How does a binder cover greasy side chains when charged groups and bare backbone lie right beside them? Burying a leucine or phenylalanine pays, but stripping water from a polar group is costly unless a new partner takes its place. That is the problem posed by this site on a glutaredoxin family protein from Gammaproteobacteria, and the binder facing it is a nanobody. All structures and changes in binding described here come from computation, and no measurement has confirmed them.

The target sequence, which may be one domain of the protein: MTREREPSMTTRLIVYERLGCHLCEDMVATLAEWREELDIAIERVDVDRSKELAQRYGLRVPVLVCGDREICHFFLDLEALREVLNESESRKR

The starting nanobody: EVQLVESGGGLVQTGDSLRLSCAASGSLARYPLVAWFRQAPGKQRELVARVDDRGAADYADFAKVRFTISRDTAKQTVYLQMSSLRPEDTAVYYCAVFSPPAEYWGQGTQVTVSS

Computed backbone of the complex, before any changes:
């Protein structure tokens, strides 16, 4: 049974990824395991949809971003993610 | 836990080729990502090429046509084949392997390309 959430509390994150990237698949899978605990929503963006994205992120995929801030790349850094989420929580006040 | 030793650098002329080697003291199969970086004097270290444990390789724009990364897990060695070298390729080249939270780096090998 899924729980209802208050929309204003969910933090939106972007994973820049590339098709065929198993490191990208691994990061997304781990984020999904933590989705409810951390109250996050994950948007997946294929960097090959534009030359600009491919140049900025392509070599470094997967890249986890919140707003304009890069949290980590290659592998999920849960501690860095938690730090960003704590800052986001503080700013809501 | 793994030691990485780069070799194959040196002084070459514009247009020359070099093959860099990175000998690992242990099993490369344990590292889902292996990469070459370079650092020119006064510049930040930059990623040149990466290869994952399924053999998928990606390259920086300056390297896409001219460089090839490979790993030989039987020989525990990572290679960077460089061709059509230019003076702007002059840098210390570093081999690195990644298996979070661990990352291991070699001491680097100097590549100098004269005009």
């Amino acid at each position: 049974m899924t729980r209802e959430r208050e929309p204003s509390m969910t933090t939106r994150l972007i994973v820049y990824e590339r098709l065929g990237c198993h490191l990208c698949e691994d990061m997304v899978a781990t984020l999904a395991e933590w989705r409810e605990e951390l109250d996050i929503a994950i948007e997946r963006v294929d960097v090959d949809r534009s030359k600009e994205l491919a140049q900025r992120y392509g070599l470094r995929v997967p890249v986890l971003v919140c707003g304009d801030r890069e949290i980590c790349h290659f592998f999920l850094d849960l501690e860095a993610l938690r730090e960003v989420l704590n800052e986001s929580e503080s700013r809501k006040r | 836990e793994v030691q990485l030793v780069e070799s194959g650098g040196g002084l070459v002329q514009t247009g020359d080729s070099l093959r860099l080697s990175c000998a690992a003291s242990g099993s490369l199969a344990r590292y889902p990502l292996v990469a070459w970086f370079r650092q020119a004097p006064g510049k930040q270290r930059e990623l040149v090429a990466r290869v994952d444990d399924r053999g998928a390789a990606d390259y920086a724009d300056f390297a896409k046509v001219r460089f090839t990364i490979s790993r030989d897990t039987a020989k525990q060695t990572v290679y960077l084949q460089m061709s059509s070298l230019r003076p702007e390729d002059t840098a210390v080249y570093y081999c690195a392997v990644f298996s979070p939270p661990a990352e291991y780096w070699g001491q680097g090998t100097q590549v100098t390309v004269s005009s």

Residues are numbered sequentially along each chain, with no antibody numbering scheme. At the start, the nanobody's CDR1 and CDR3 loops cover the target's F75, CDR2 reaches its R18, H22 and exposed backbone, and framework residue L47 rests on its L59. Mutations always refer to the nanobody, and each variant is built on and compared with the best design so far.

What does D52L do in CDR2, where the aspartate only grazes the target's H22? The modelled interaction gets weaker, and the mutation is dropped. No reliable placement emerges for the variant, so the cause is uncertain, but leucine may be too bulky or greasy for this spot.

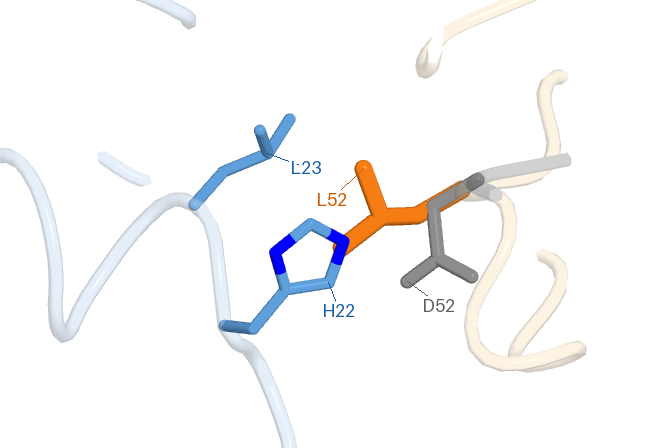
D52L laid onto the earlier design's pose near target H22 and L23, with the old side chain gray, the new one orange and target residues blue. In every panel, a dashed line is a polar contact in that particular model; some don't hold up in repeat predictions, and the text doesn't count them.

How about S99R, at a CDR3 serine with no lasting contact with the target? This strengthens the modelled interaction and is carried forward. The arginine finds no steady partner either, so the contacts do not explain the gain.

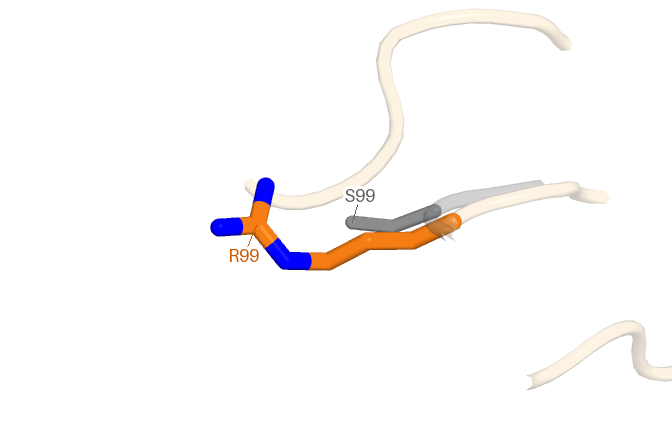
S99R, with no target residue near enough to draw.

What follows from P100L, which replaces a CDR3 proline lying against the target's F75? The modelled interaction becomes much weaker, and the complex cannot be placed with confidence. Leucine is also hydrophobic, so the missing property may be the way proline's ring shapes the loop.

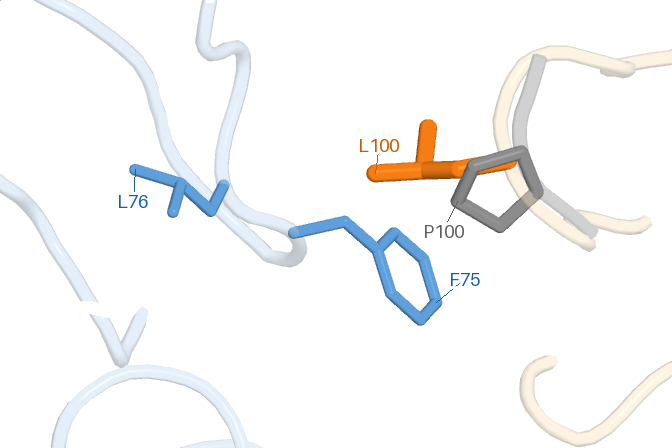
P100L laid onto the earlier design's pose, beside target F75 and L76.

What happens with L33P+R54P+P100V? In CDR1, L33 touches the target's L23, F74 and F75, while R54 in CDR2 leans on the target's H22 and P100 on its F75. The modelled interaction weakens sharply, leaving no trustworthy pose. Adding and removing prolines could reshape all three loops, and no single mutation can be blamed.

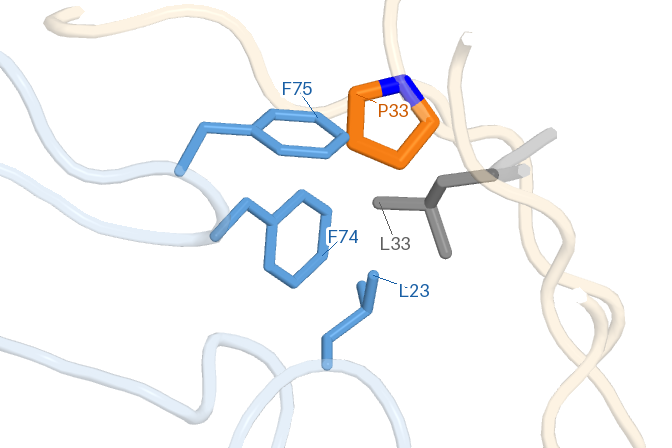
L33P with target L23, F74 and F75.

What does F98V do to a CDR3 position whose ring meets the target's F74 and F75? The modelled interaction is about unchanged, and the phenylalanine stays. Valine touches only F74, and the pose shifts. The nanobody's F37 takes over from L47 on the target's L59, R50 loses its hydrogen bond to that residue's backbone, and D52 comes near the target's like-charged D26. The new arrangement seems about as good as the old.

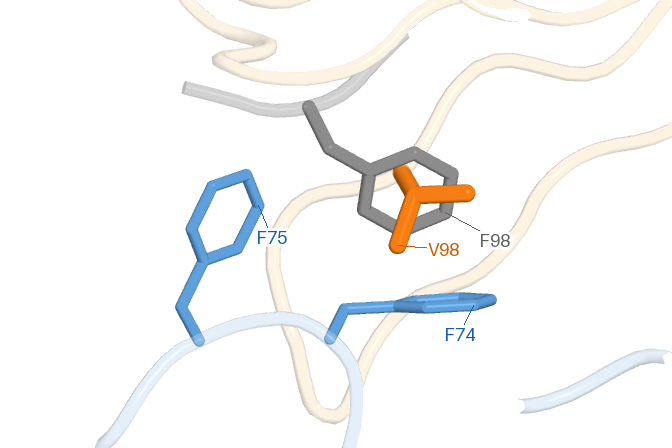
F98V with target F74 and F75.

How does R54K+D58S+F98L fare? Besides changing R54 at the target's H22 and F98 at its phenylalanines, it replaces D58, a CDR2 residue that forms a salt bridge with the target's R18 and touches its L59. The modelled interaction is far weaker, with no dependable pose. Losing the salt bridge with little to replace it could contribute, though the mutations cannot be separated.

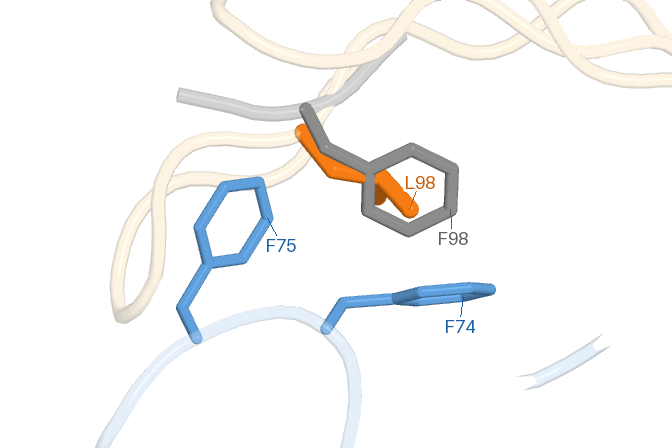
F98L with target F74 and F75.

And L33Y+R54Y+D58N, which alters the contacts with the target's hydrophobic patch, its H22 and its R18, respectively? Here the modelled interaction gets much weaker, and the binding geometry is unresolved. The tyrosines might crowd the interface, and asparagine cannot form a salt bridge, but either explanation is a guess.

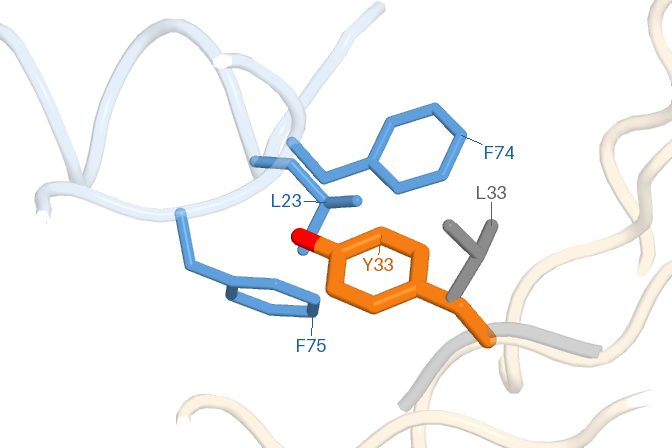
L33Y laid onto the earlier design's pose, with target L23, F74 and F75.

What comes of D52Q, now that the aspartate rests against the target's H22? The result is a much weaker modelled interaction and no convincing placement. Glutamine is polar but longer and uncharged, which suggests that polarity alone is not enough here.

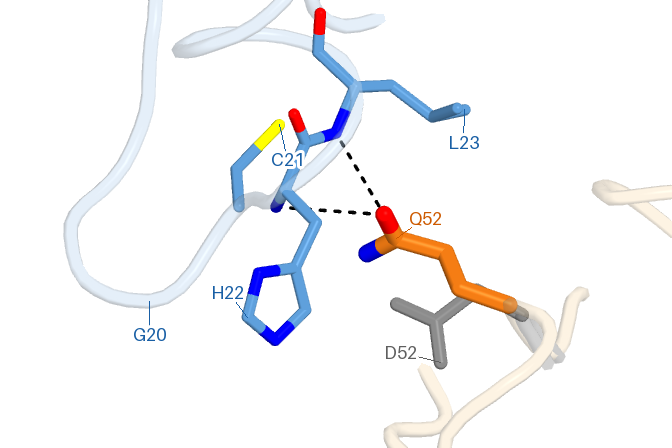
D52Q with target G20, C21, H22 and L23.

What about P101L, at a CDR3 proline that has no steady partner on the target? The modelled interaction gets much stronger, and the mutation joins the best design so far. Leucine reaches the target's D77, while L33 and F98 let go of its F75 and D58 leaves its L59. A leucine against an aspartate is no obvious chemical match, so some of the gain may come from the loop settling differently without this proline.

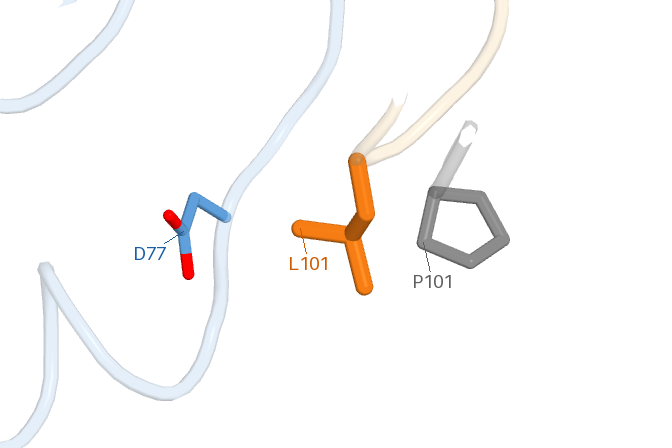
P101L with target D77.

What is the effect of R99V, where the arginine now just brushes the target's F75? It weakens the modelled interaction, so R99 stays. Valine makes equally slight contact, but D52, which by now hydrogen-bonds to the target's H22, loses hold of it. Arginine has outdone both serine and valine, perhaps through an indirect effect of its length or charge.

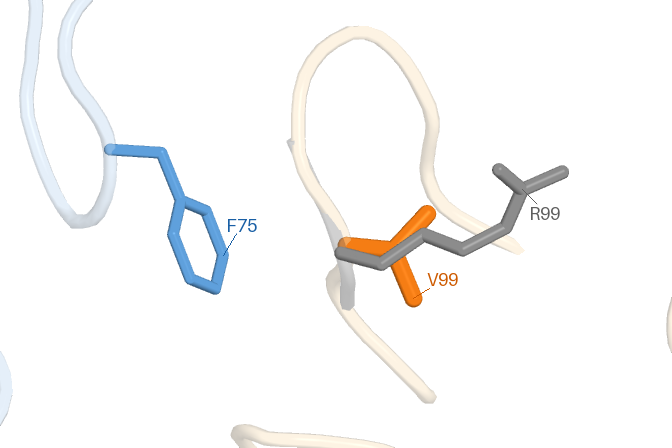
R99V with target F75.

Does anything change with A102S, at a CDR3 alanine that stays clear of the target? The modelled interaction holds roughly level, and the variant is not kept. Serine also makes no steady contact, which fits the result, although D52's hydrogen bond to the target's H22 disappears.

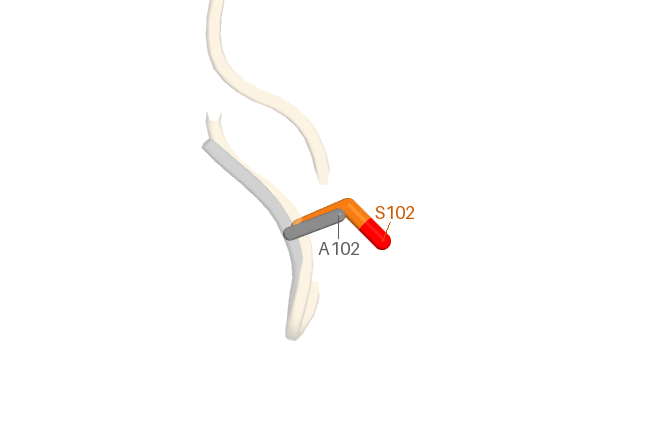
A102S, with no target residue within drawing range.

How does CDR2 respond to A56S+A57T+D58M? Neither alanine has a steady contact, while D58 holds the salt bridge to the target's R18. The modelled interaction gets stronger, and all three mutations are kept. S56 hydrogen-bonds to the backbone of the target's G20, M58 lies across its R18, C21 and V61, and T57 has no partner. The nanobody's R54 gains a salt bridge to the target's D26, while D53 loses its hydrogen bond to the target's H22. A flexible hydrophobic chain and a backbone hydrogen bond plausibly outweigh the lost charge pair, but the credit belongs to the set.

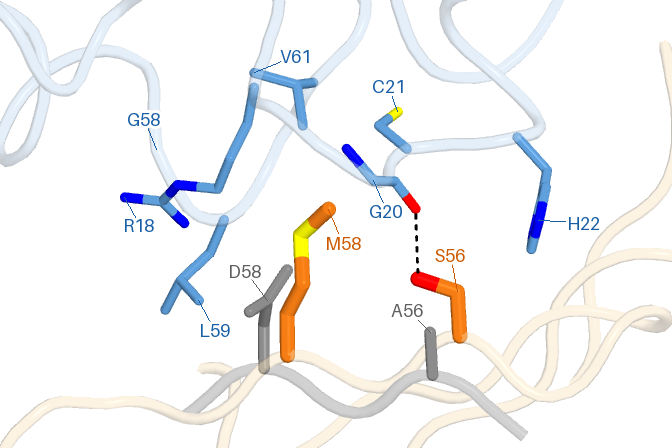
D58M and A56S with target R18, G20, C21, H22, G58, L59 and V61.

What does D53N do, given that this CDR2 aspartate no longer holds the target? There is no appreciable change in the modelled interaction, and D53 remains. Asparagine is also unengaged, so the charge seems to matter little here.

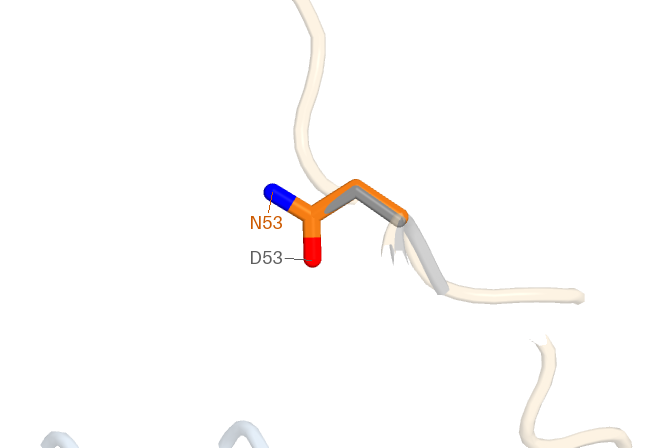
D53N, with no target residue close enough to show.

How does D52M compare with an aspartate that both touches and hydrogen-bonds to the target's H22? The modelled interaction is much weaker. Methionine contacts the target's H22 and L23 but lacks the hydrogen bond, and S56 loses its bond to the target's G20. Extra greasy contact apparently cannot repay those polar losses.

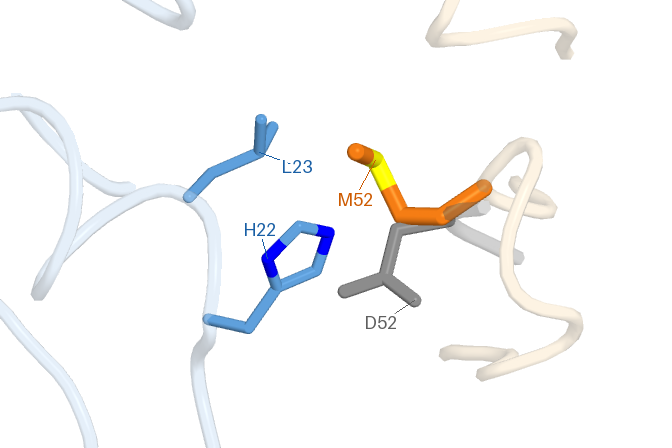
D52M with target H22 and L23.

Where does D52T+R54H+P100L lead? D52 and R54 both meet the target's H22, R54 also pairs with its D26, and P100 sits on its F75. The modelled interaction comes out weaker. T52 and H54 each hydrogen-bond to H22 and L100 still touches F75, but the D26 salt bridge and S56's bond to the target's G20 are gone. Those losses may explain the decline. It is milder than with P100L alone in an earlier design, so context seems to matter.

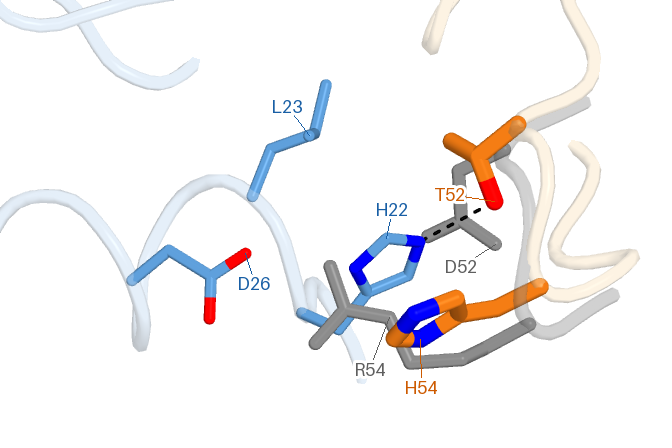
D52T and R54H with target H22, L23 and D26.

What about R50Y, at the CDR2 arginine that hydrogen-bonds to the backbone of the target's L59 and V61? The modelled interaction becomes far weaker. Tyrosine touches the target's L23 and F74 instead, while D52 and S56 lose their bonds to its H22 and G20. Arginine's long reach and multiple hydrogen-bond donors probably anchor the whole loop.

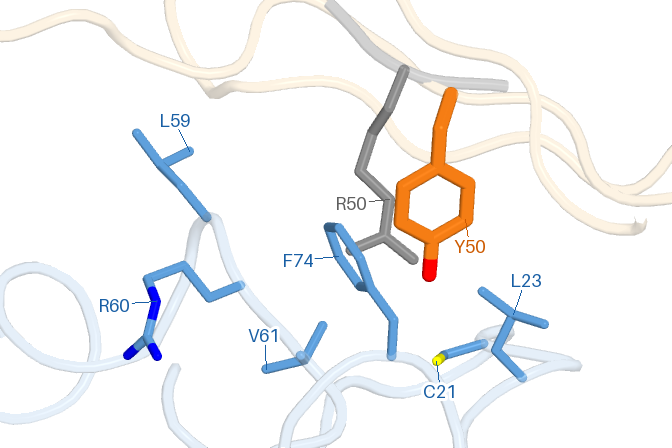
R50Y with target C21, L23, L59, R60, V61 and F74.

What happens when D52N puts an amide in place of the carboxylate bonded to the target's H22? The modelled interaction weakens greatly, and no pose can be trusted. Asparagine is nearly the same size as aspartate, so the negative charge, or having both oxygens as acceptors, probably matters. That would fit every substitution tried here.

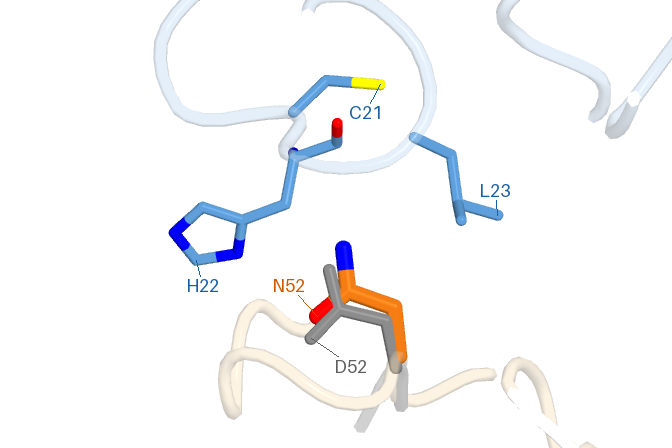
D52N laid onto the earlier design's pose, with target C21, H22 and L23.

How does L33T fare, where leucine spans the target's L23 and F74? A much weaker modelled interaction results. Threonine keeps F74 but loses L23, and D52's hydrogen bond to the target's H22 breaks, although R54 gains one. Threonine is probably too short and polar to fill this hydrophobic space.

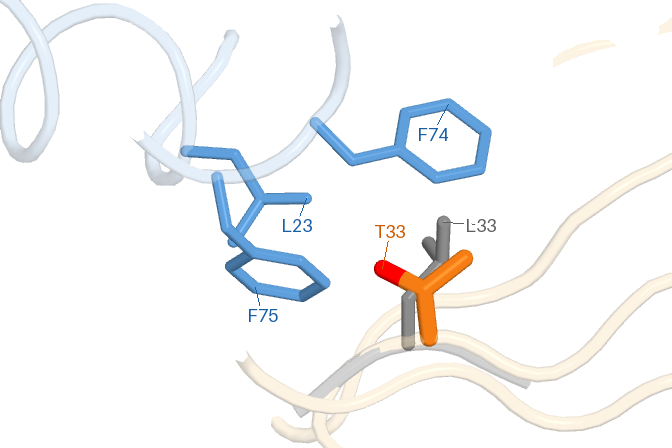
L33T with target L23, F74 and F75.

The best design overall carries A56S+A57T+D58M+S99R+P101L. Its modelled interaction is much stronger than that of the starting nanobody, and its interface is predicted with confidence.

The final sequence: EVQLVESGGGLVQTGDSLRLSCAASGSLARYPLVAWFRQAPGKQRELVARVDDRGSTMYADFAKVRFTISRDTAKQTVYLQMSSLRPEDTAVYYCAVFRPLAEYWGQGTQVTVSS

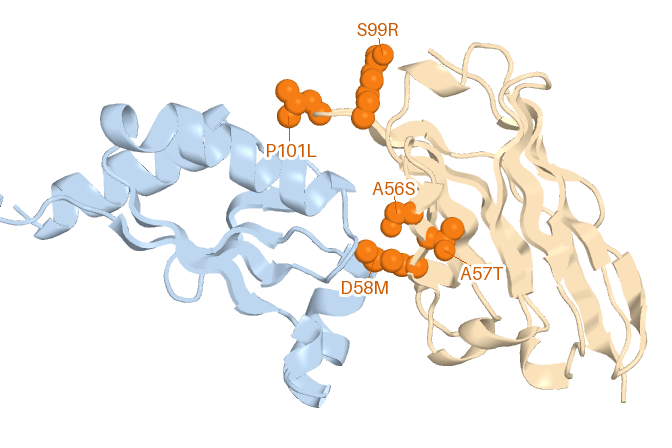
The whole final complex, with the target pale blue, the nanobody pale orange and side chains that differ from the start as orange spheres.

For this target, the predictions favor precise polar contacts beside well-fitted hydrophobic ones. On the polar side, that means arginine at nanobody position 50 for the target's L59 and V61 backbone, and aspartate at 52 for its H22. R54 pairing with the target's D26 and S56 bonding to its G20 also appear helpful, though neither was tested alone.

On the hydrophobic side, the models favor leucine at 33 over the target's L23 and F74, proline at 100 on its F75 and leucine at 101 beside its D77. Methionine at 58, in its set of mutations, covers the target's R18, C21 and V61. Arginine is preferred at 99 for reasons that remain unclear, while 53, 98 and 102 tolerate the single mutations tried. The changes predicted to cost binding, and so best avoided, include neutralizing D52, trading R50's backbone bonds for an aromatic ring, putting a small polar residue at 33 and removing the proline at 100.